Editing a nanobody against a DUF2087 domain-containing protein

The surface that this nanobody covers on its target, a DUF2087 domain-containing protein, is made of helices and neighbouring loops, with arginines standing among nonpolar side chains. All structures and outcomes here were computed, and no affinity measurement backs them.

Target sequence: MSTFSRRETIPLAIDDLSGFARALRASLDAPPSHQQMLGLIARAAGYRNYQQLRAQAEPKPKADPKQVARALRHFDEHGRLLRFPGRTAMQALCLASIWARIPPRQVFNEREISARIDLHCAFRDAAQIRRSMVENRMLTRTCDGARYSRIEHRPSPEALALIAALQKL

Starting nanobody: QVQLVESGGGLVQAGGSLRLSCAASGSISSISVMGWYRQAPGKQRELVAAITSYGNTYYADSVKGRFTISRDNAKNTVYLQMNSLKPGDTAVYYCNLEQIRGDRLEEYWGQGTQVTVSS

Computed backbone of the complex, before any changes:
């Protein structure tokens, strides 16, 4: 049962601040300039100005190599997922590798998205993986389950490192 | 960049066979996926078959048991053996390659080859 109220805290990550600012400006009558919009966003996010926000964007987080190594144990020598792990954090890392291999900005029916998942698994349970990807907000699904698409997001440092390691097999 | 060149299409009687080939050239990742899509007039392009570099395959229900996909990694070439062809298999067949470069999925498409199955 979905929540009725929208008063709960909802985190939002913005991967491209300039693109976000342009989108906001496009939706307003007589918008502020791009630079003014960036300043407004920075202050809304709790920074004094845009320059402070840019300065606080460093340092880049580094991947935890122990987590990447643990995730790799769930893959075979060909980069196929051997089985779906039980721990939630490990599930998210393994799912990110499959997410990276799904074409973005494309709509799939259930059979099509399941086929994409099955290509990269050593087992045949695309339904479990598909449901987990929806729960982890990596896929969106219509209420009737007829249409799926990839949710665009920036992978974690561990997910990026896992994907890179799988490419070297 | 990657370039894909298809061959092997043509006109065939129902019940007949054709073999499509697609040679990939350029910078090919060892974990790429190659495959075949088809598009009939007035319809959306659909995935027909796909194969990974390590041999995992997918077939659309409409072609299972009749089509076989195979891949020669040394030549970066994918083949589609199409048996027991039906008029409903008539379409332009497109070779596709998907690979990850960095953190982005890259897709490449051939120009297409016509397959016509007469009744």
């Amino acid at each position: 049962m979905s929540t009725f109220s929208r008063r709960e805290t909802i985190p939002l990550a913005i991967d491209d601040l300039s693109g976000f600012a342009r989108a906001l400006r496009a939706s307003l009558d007589a918008p502020p300039s791009h630079q003014q919009m960036l300043g407004l966003i920075a202050r809304a996010a709790g920074y004094r100005n845009y320059q402070q926000l840019r300065a606080q964007a460093e340092p880049k987080p580094k991947a935890d190599p122990k987590q990447v190594a643990r995730a790799l144990r769930h893959f075979d020598e060909h980069g196929r997922l051997l089985r779906f792990p039980g721990r939630t954090a490990m599930q998210a890392l393994c799912l990110a590798s499959i997410w990276a291999r799904i074409p973005p900005r494309q709509v799939f029916n259930e059979r099509e998205i399941s086929a994409r998942i099955d290509l990269h698994c050593a087992f045949r349970d695309a339904a479990q993986i598909r449901r987990s990807m929806v729960e982890n907000r990596m896929l969106t699904r219509t209420c009737d389950g007829a249409r799926y698409s990839r949710i665009e997001h920036r992978p974690s440092p561990e997910a990026l490192a896992l994907i890179a390691a799988l490419q070297k097999l | 960049q990657v370039q894909l060149v298809e061959s092997g299409g043509g006109l065939v009687q129902a019940g007949g066979s054709l073999r499509l080939s697609c040679a990939a050239s350029g910078s090919i990742s060892s974990i790429s996926v190659m495959g075949w899509y088809r598009q009939a007039p007035g319809k959306q392009r659909e995935l027909v078959a796909a194969i990974t570099s390590y041999g995992n395959t997918y077939y659309a229900d409409s072609v299972k048991g009749r089509f076989t996909i195979s891949r020669d990694n040394a030549k970066n070439t994918v083949y589609l053996q199409m048996n027991s062809l039906k008029p409903g298999d008539t379409a332009v067949y497109y070779c596709n390659l998907e690979q990850i470069r960095g953190d982005r999925l890259e897709e490449y498409w051939g120009q297409g080859t016509q397959v016509t199955v007469s009744s």

Numbering runs sequentially along each chain, without an antibody numbering scheme. At the start, the binder's CDR2 lay by target His78, Arg80, Ala115 and Leu119, its CDR3 stretched from target Pro103 to Gln167, and its framework reached target Arg111 and Arg116. Every edit was to the binder, and each variant was built on and compared with the template, the best design up to that point.

1. The edit p.Val33Thr changed a CDR1 valine that only grazed target Leu119 and His120. The variant came out level with the template in the prediction and was not kept. Threonine grazed the same residues, so a hydroxyl seemed tolerable on a side chain of similar shape.

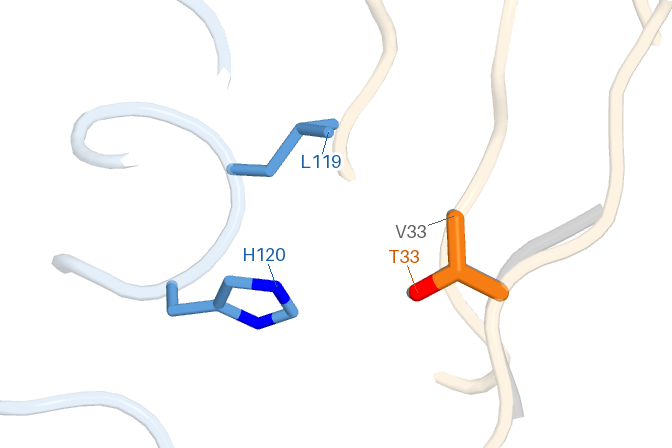
The p.Val33Thr edit beside target Leu119 and His120, with the old side chain gray, the new one orange and target residues blue. The close-ups each come from a single predicted structure, whose polar contacts are dashed; the text goes by what most predictions agree on, which may be fewer bonds.

2. In p.Tyr58Trp/p.Glu98Val, the CDR2 tyrosine had rested against target Ala115, and the CDR3 glutamate had formed a salt bridge with target Arg116. This pair came out behind in the prediction. The binder could not be placed reliably; either the bulkier ring or the missing charge may have been responsible.

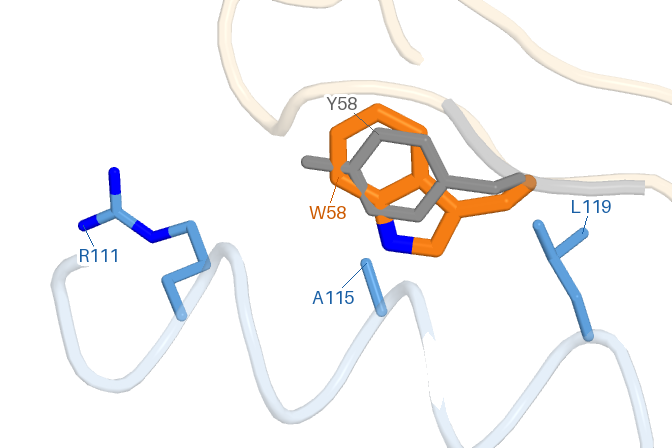
The p.Tyr58Trp edit overlaid on the template's pose, near target Arg111, Ala115 and Leu119.

3. The variant p.Asn56Ser/p.Glu98Gly altered that glutamate along with a CDR2 asparagine hydrogen-bonded to target Arg80 and the Leu119 backbone. The prediction put it far behind, with no dependable binding pose. Shortening both side chains plausibly removed polar anchors, though their shares could not be separated.

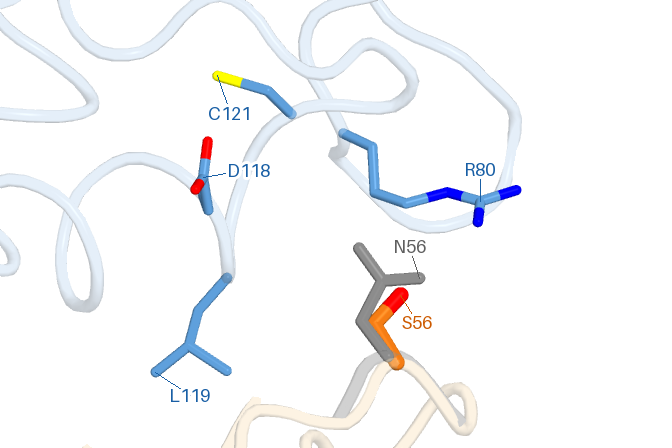
The p.Asn56Ser edit overlaid on the template's pose, near target Arg80, Asp118, Leu119 and Cys121.

4. With p.Val33Asp, the valine at the edge of target Leu119 and His120 became an acid. It came out far behind in the prediction, and its placement was uncertain. Since neutral threonine had been tolerated, the likely cost was putting a charge in a sheltered spot beside a leucine.

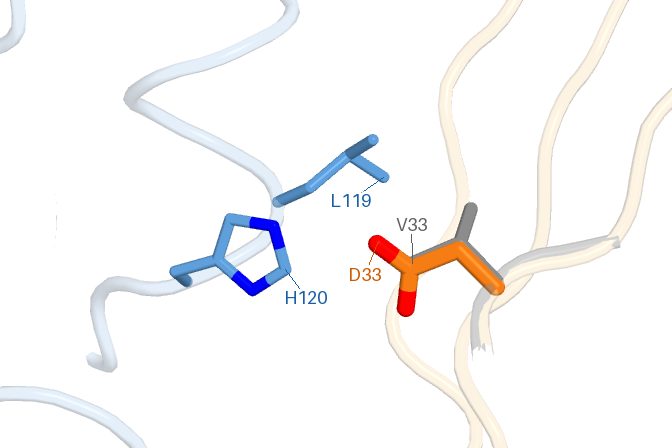
The p.Val33Asp edit overlaid on the template's pose, beside target Leu119 and His120.

5. Two CDR3 residues changed in p.Glu98Leu/p.Ile100Phe. The glutamate had paired with target Arg116, while the isoleucine had nestled among target Ala100, Arg101, Ile163 and Gln167, its backbone bonded to Gln167. In the prediction the variant fell far behind. No trustworthy pose emerged, perhaps because the salt bridge was gone, the ring was too large, or both.

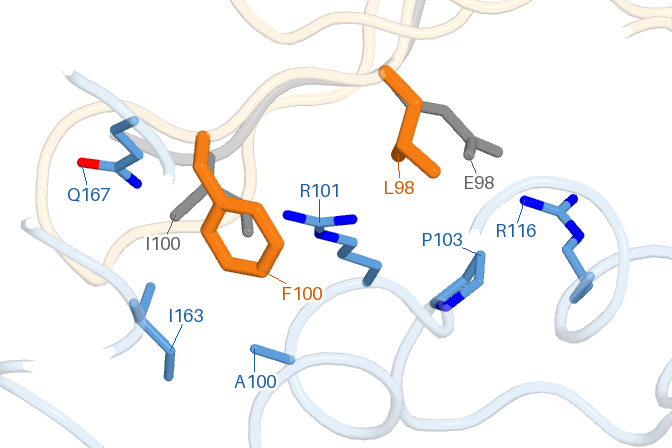
The p.Glu98Leu/p.Ile100Phe edits overlaid on the template's pose, with target Ala100, Arg101, Arg116, Ile163 and Gln167.

6. The edit p.Ile100Leu moved the branch point of that same isoleucine one carbon outward. It came out far ahead in the prediction and became the template. Leucine still lay against target Ala100, Arg101 and Gln167, without the Ile163 contact or the backbone bond. Elsewhere, binder Asn56 settled against target Leu119 and binder Glu107 left target Pro103. Leucine's shape may have seated the loop better, but the contacts alone did not explain so large a gain.

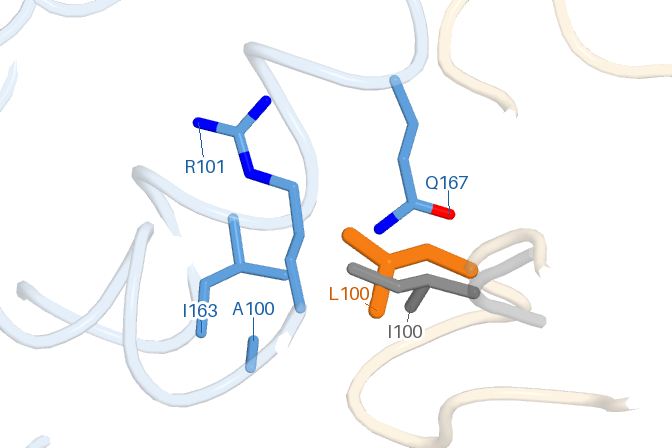
The p.Ile100Leu edit among target Ala100, Arg101, Ile163 and Gln167.

7. In p.Ala50Ile/p.Asn56Asp, the CDR2 alanine had just brushed target Leu119. The asparagine had leaned on Leu119 and hydrogen-bonded to target Arg80 and the backbone of Asp118, Leu119 and Cys121. The pair came out behind in the prediction. Isoleucine reached target Arg116 and Leu119, and aspartate formed a salt bridge with Arg80, but the backbone bonds vanished. Aspartate lacks the amide hydrogens that probably supplied them.

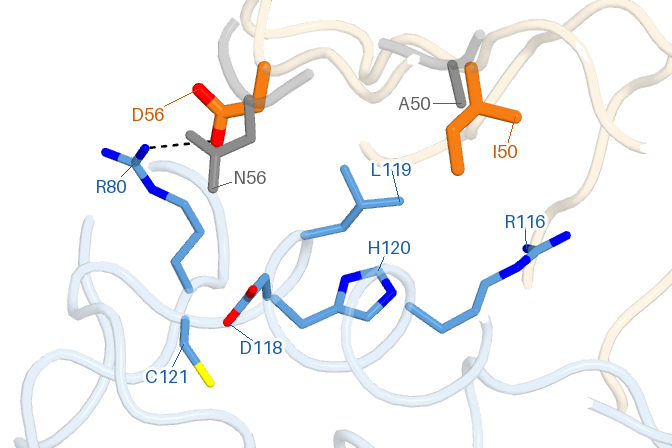
The p.Ala50Ile/p.Asn56Asp edits with target Arg80, Arg116, Asp118, Leu119 and Cys121.

8. The edit p.Leu100Val shortened the leucine lying against target Ala100, Arg101 and Gln167. The prediction placed it behind the template. Valine kept those neighbours and bonded to Gln167 through its backbone, while binder Gly102 lost its own bond there. Like isoleucine, valine branches next to the backbone, which may suit this loop less well.

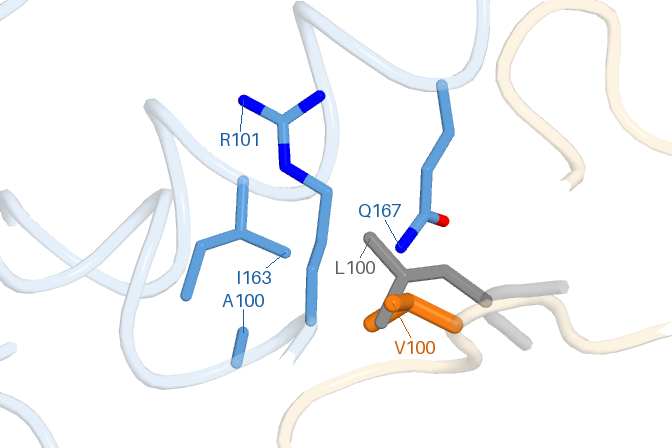
The p.Leu100Val edit among target Ala100, Arg101, Ile163 and Gln167.

9. The variant p.Asn56Lys/p.Leu105Tyr replaced the asparagine linking target Arg80 to the backbone around Leu119, and a CDR3 leucine covering target Arg101, Ile102 and Pro103. It came out behind in the prediction. Lysine formed a salt bridge with target Asp118 but gave up the bonds to Arg80 and Leu119, while tyrosine extended the coverage to target Pro104. A positive charge near Arg80 may have hurt, although neither edit was tried alone.

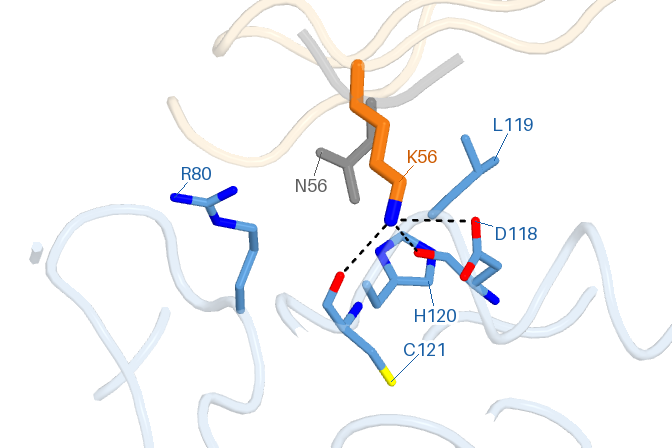
The p.Asn56Lys edit near target Arg80, Asp118, Leu119 and Cys121.

10. Before p.Tyr54Asp/p.Arg101Ile, the CDR2 tyrosine lay against target His78 and Arg80 and hydrogen-bonded to target His120 and the Leu119 backbone; the binder's CDR3 arginine only skimmed target Gln167. Behind was where this pair landed in the prediction. Isoleucine also skimmed Gln167. Aspartate kept the His78 contact and paired with Arg80, while binder Asn56 lost its bonds to Arg80 and Cys121, suggesting competition for the arginine.

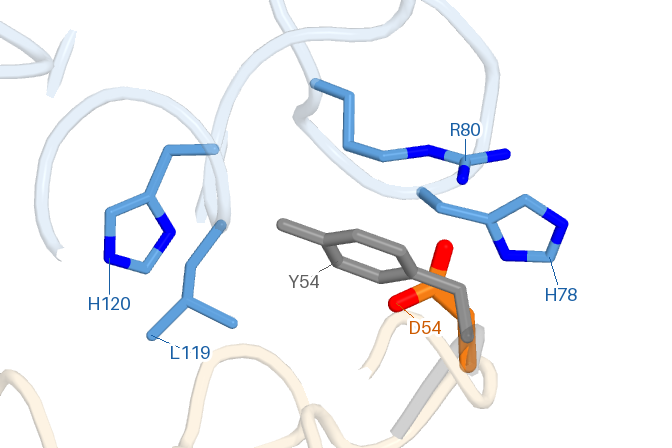
The p.Tyr54Asp edit near target His78, Arg80, Leu119 and His120.

11. The edits p.Thr52Ala/p.Asp103Ala trimmed a CDR2 threonine touching target Leu119 and a CDR3 aspartate touching target Leu160. Together they came out ahead in the prediction, and both entered the template. Binder Ala52 made only slight contact with Leu119, as did binder Ala103 with target Ala100, Leu160 and Ile163. Binder Val33 closed onto Leu119, and binder Tyr54 gained contacts with target Arg101 and His120. Making room near Leu119 or removing a charge from a nonpolar patch could each have helped.

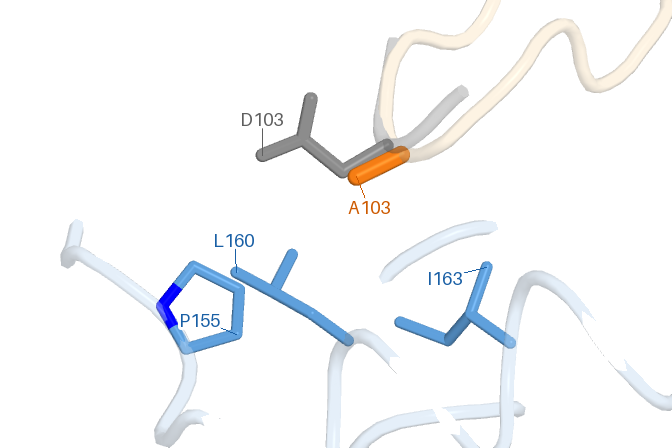
The p.Asp103Ala edit near target Pro155, Leu160 and Ile163.

12. On its own, p.Asn56Ser shortened the asparagine bonded to target Arg80 and the backbone of Asp118, Leu119 and Cys121. The variant came out behind in the prediction. Serine retained only the nonpolar contact with Leu119, and was presumably too short to span the hydrogen-bonding partners.

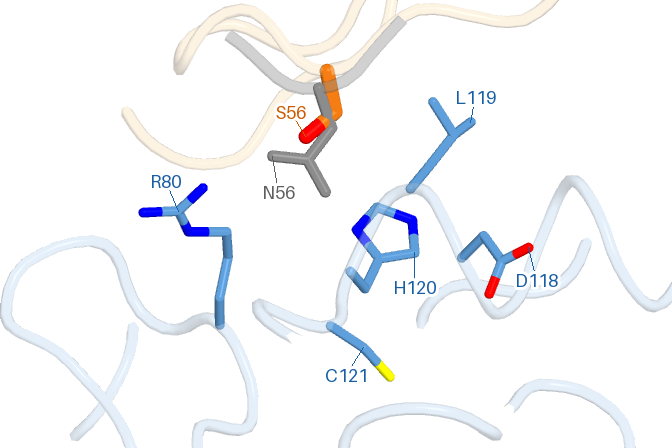
The p.Asn56Ser edit near target Arg80, Asp118, Leu119 and Cys121.

13. With p.Tyr58Leu, an aliphatic side chain replaced the ring over target Ala115. The prediction had it about even, so the template stayed. Leucine touched target Ala115, Arg116 and Leu119, while CDR1 lost contacts with target Leu166 and Gln167. An aromatic ring appeared dispensable if nonpolar bulk remained.

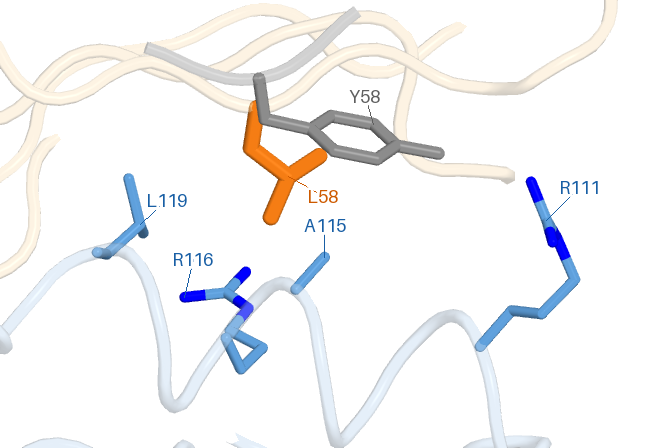
The p.Tyr58Leu edit with target Arg111, Ala115, Arg116 and Leu119.

14. The single edit p.Asn56Asp turned the amide between target Arg80 and the backbone around Leu119 into a carboxylate. It came out far behind in the prediction, and no reliable pose was found. The group probably faced backbone oxygens to which it could not donate hydrogen bonds, with target Asp118 adding repulsion.

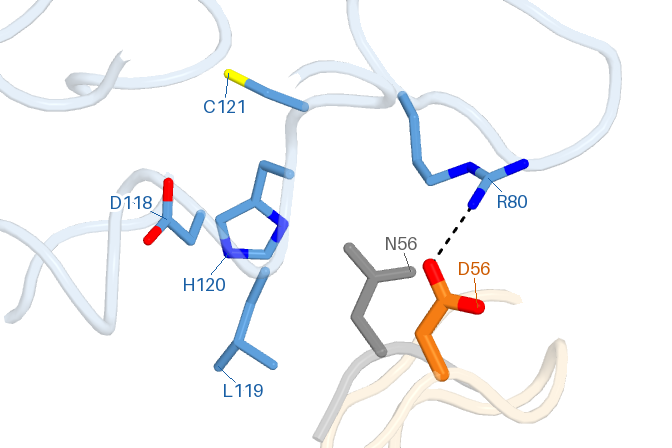
The p.Asn56Asp edit overlaid on the template's pose, near target Arg80, Asp118, Leu119 and Cys121.

15. In p.Ala50Ile/p.Leu100Ile, the alanine had grazed target Leu119, and the leucine had now been lying against target Ala100, Ile163 and Gln167. The prediction left this variant behind. Binder Ile50 met target Arg116 and Leu119, while binder Ile100 traded Ile163 for target Arg101 and regained its backbone bond to Gln167. The result fitted the earlier preference for leucine, though crowding at position 50 could also have contributed.

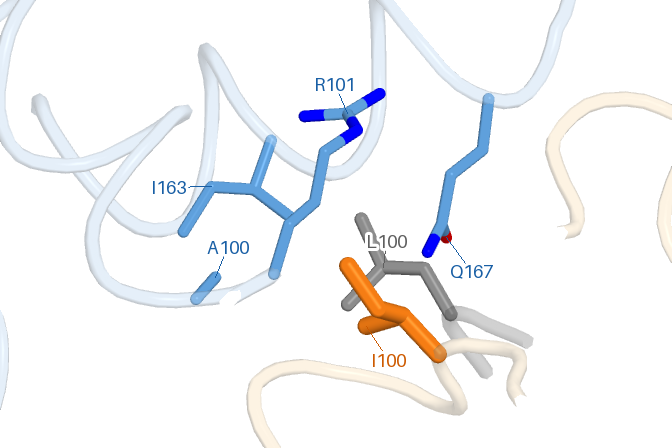
The p.Leu100Ile edit among target Ala100, Arg101, Ile163 and Gln167.

16. The edit p.Tyr58Asn put a small polar residue where the ring had covered target Ala115. It came out behind in the prediction. Asparagine still touched Ala115 and hydrogen-bonded to its backbone, but binder Tyr54 lost its bond to target Arg101. The new bond apparently did not make up for the lost nonpolar surface.

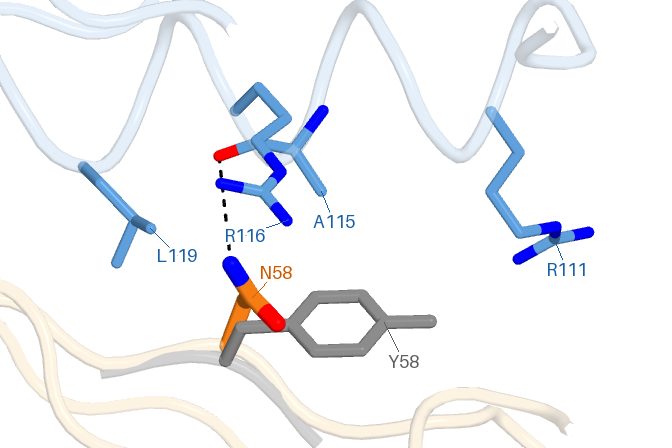
The p.Tyr58Asn edit with target Arg111, Ala115, Arg116 and Leu119.

17. The variant p.Thr57Ser/p.Tyr58Phe took a methyl from a CDR2 threonine brushing target Leu119, and the hydroxyl from the tyrosine on target Ala115. In the prediction, it finished behind. Both new residues kept those contacts, while binder Tyr54 shifted among its partners. Nothing clearly accounted for the drop.

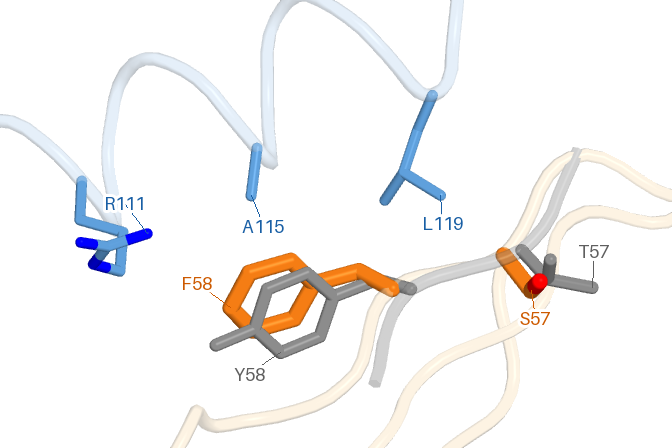
The p.Thr57Ser/p.Tyr58Phe edits with target Arg111, Ala115 and Leu119.

18. In p.Ser32Asn/p.Tyr54Gly, the CDR1 serine had no lasting contact with the target, whereas the tyrosine had lain against target His78, Arg80 and His120 and hydrogen-bonded to target Arg101 and His120. The pair came out ahead in the prediction, and both edits were kept. Asparagine likewise made no stable contact, and glycine bonded to Arg80 through its backbone. Binder Leu100 regained target Arg101, while binder Asn56 lost its bond to the Leu119 backbone. Glycine may have let CDR2 turn more comfortably, but an indirect effect of the asparagine could not be excluded.

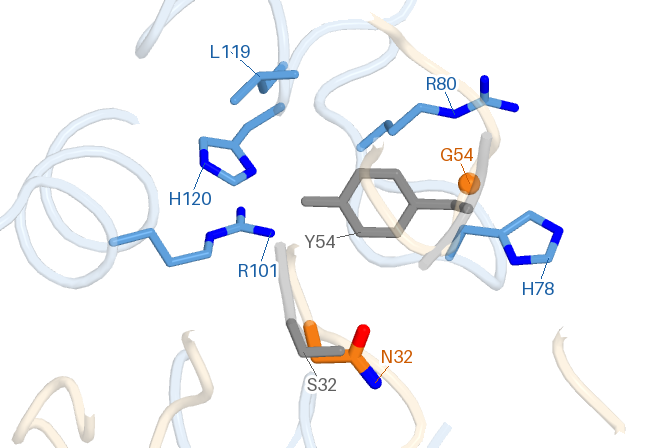
The p.Ser32Asn/p.Tyr54Gly edits, with target His78, Arg80, Arg101, Leu119 and His120 drawn.

That variant, carrying p.Ser32Asn/p.Thr52Ala/p.Tyr54Gly/p.Ile100Leu/p.Asp103Ala, was the best overall. It came out far ahead of the starting nanobody in the prediction, with a confidently modelled interface.

Final nanobody: QVQLVESGGGLVQAGGSLRLSCAASGSISSINVMGWYRQAPGKQRELVAAIASGGNTYYADSVKGRFTISRDNAKNTVYLQMNSLKPGDTAVYYCNLEQLRGARLEEYWGQGTQVTVSS

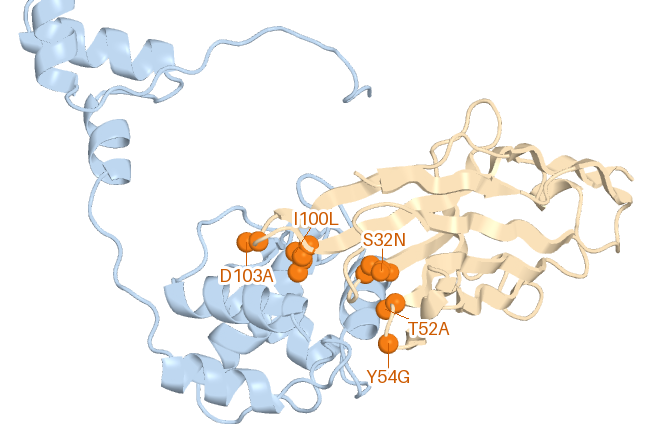
The final complex, with the target pale blue, the binder pale orange and side chains that differ from the start as orange spheres.

Against this target, the predictions favored leucine over isoleucine or valine at binder position 100, beside target Ala100, Arg101 and Gln167. They favored asparagine at 56, whose amide linked target Arg80 to the backbone of Asp118 and Cys121. Position 33 suited a small uncharged residue beside target Leu119, and 58 suited tyrosine or leucine over target Ala115. Small residues at 52, 54 and 103 did well, though only in paired edits.

The final model also retained binder Glu98 and Tyr37 on target Arg116, binder Asp61 on target Arg111, binder Leu105 across target Arg101 to Pro103, and binder Ile31 and Gly102 on target Leu166 and Gln167, respectively. Of these, only positions 98 and 105 were varied, never alone, and always with a predicted loss.

The predictions argued against aspartate at 33 or 56, serine at 56 and asparagine at 58, and less firmly against isoleucine at 50. They gave no support to trading the hydrogen bonds of binder Asn56 for a new salt bridge.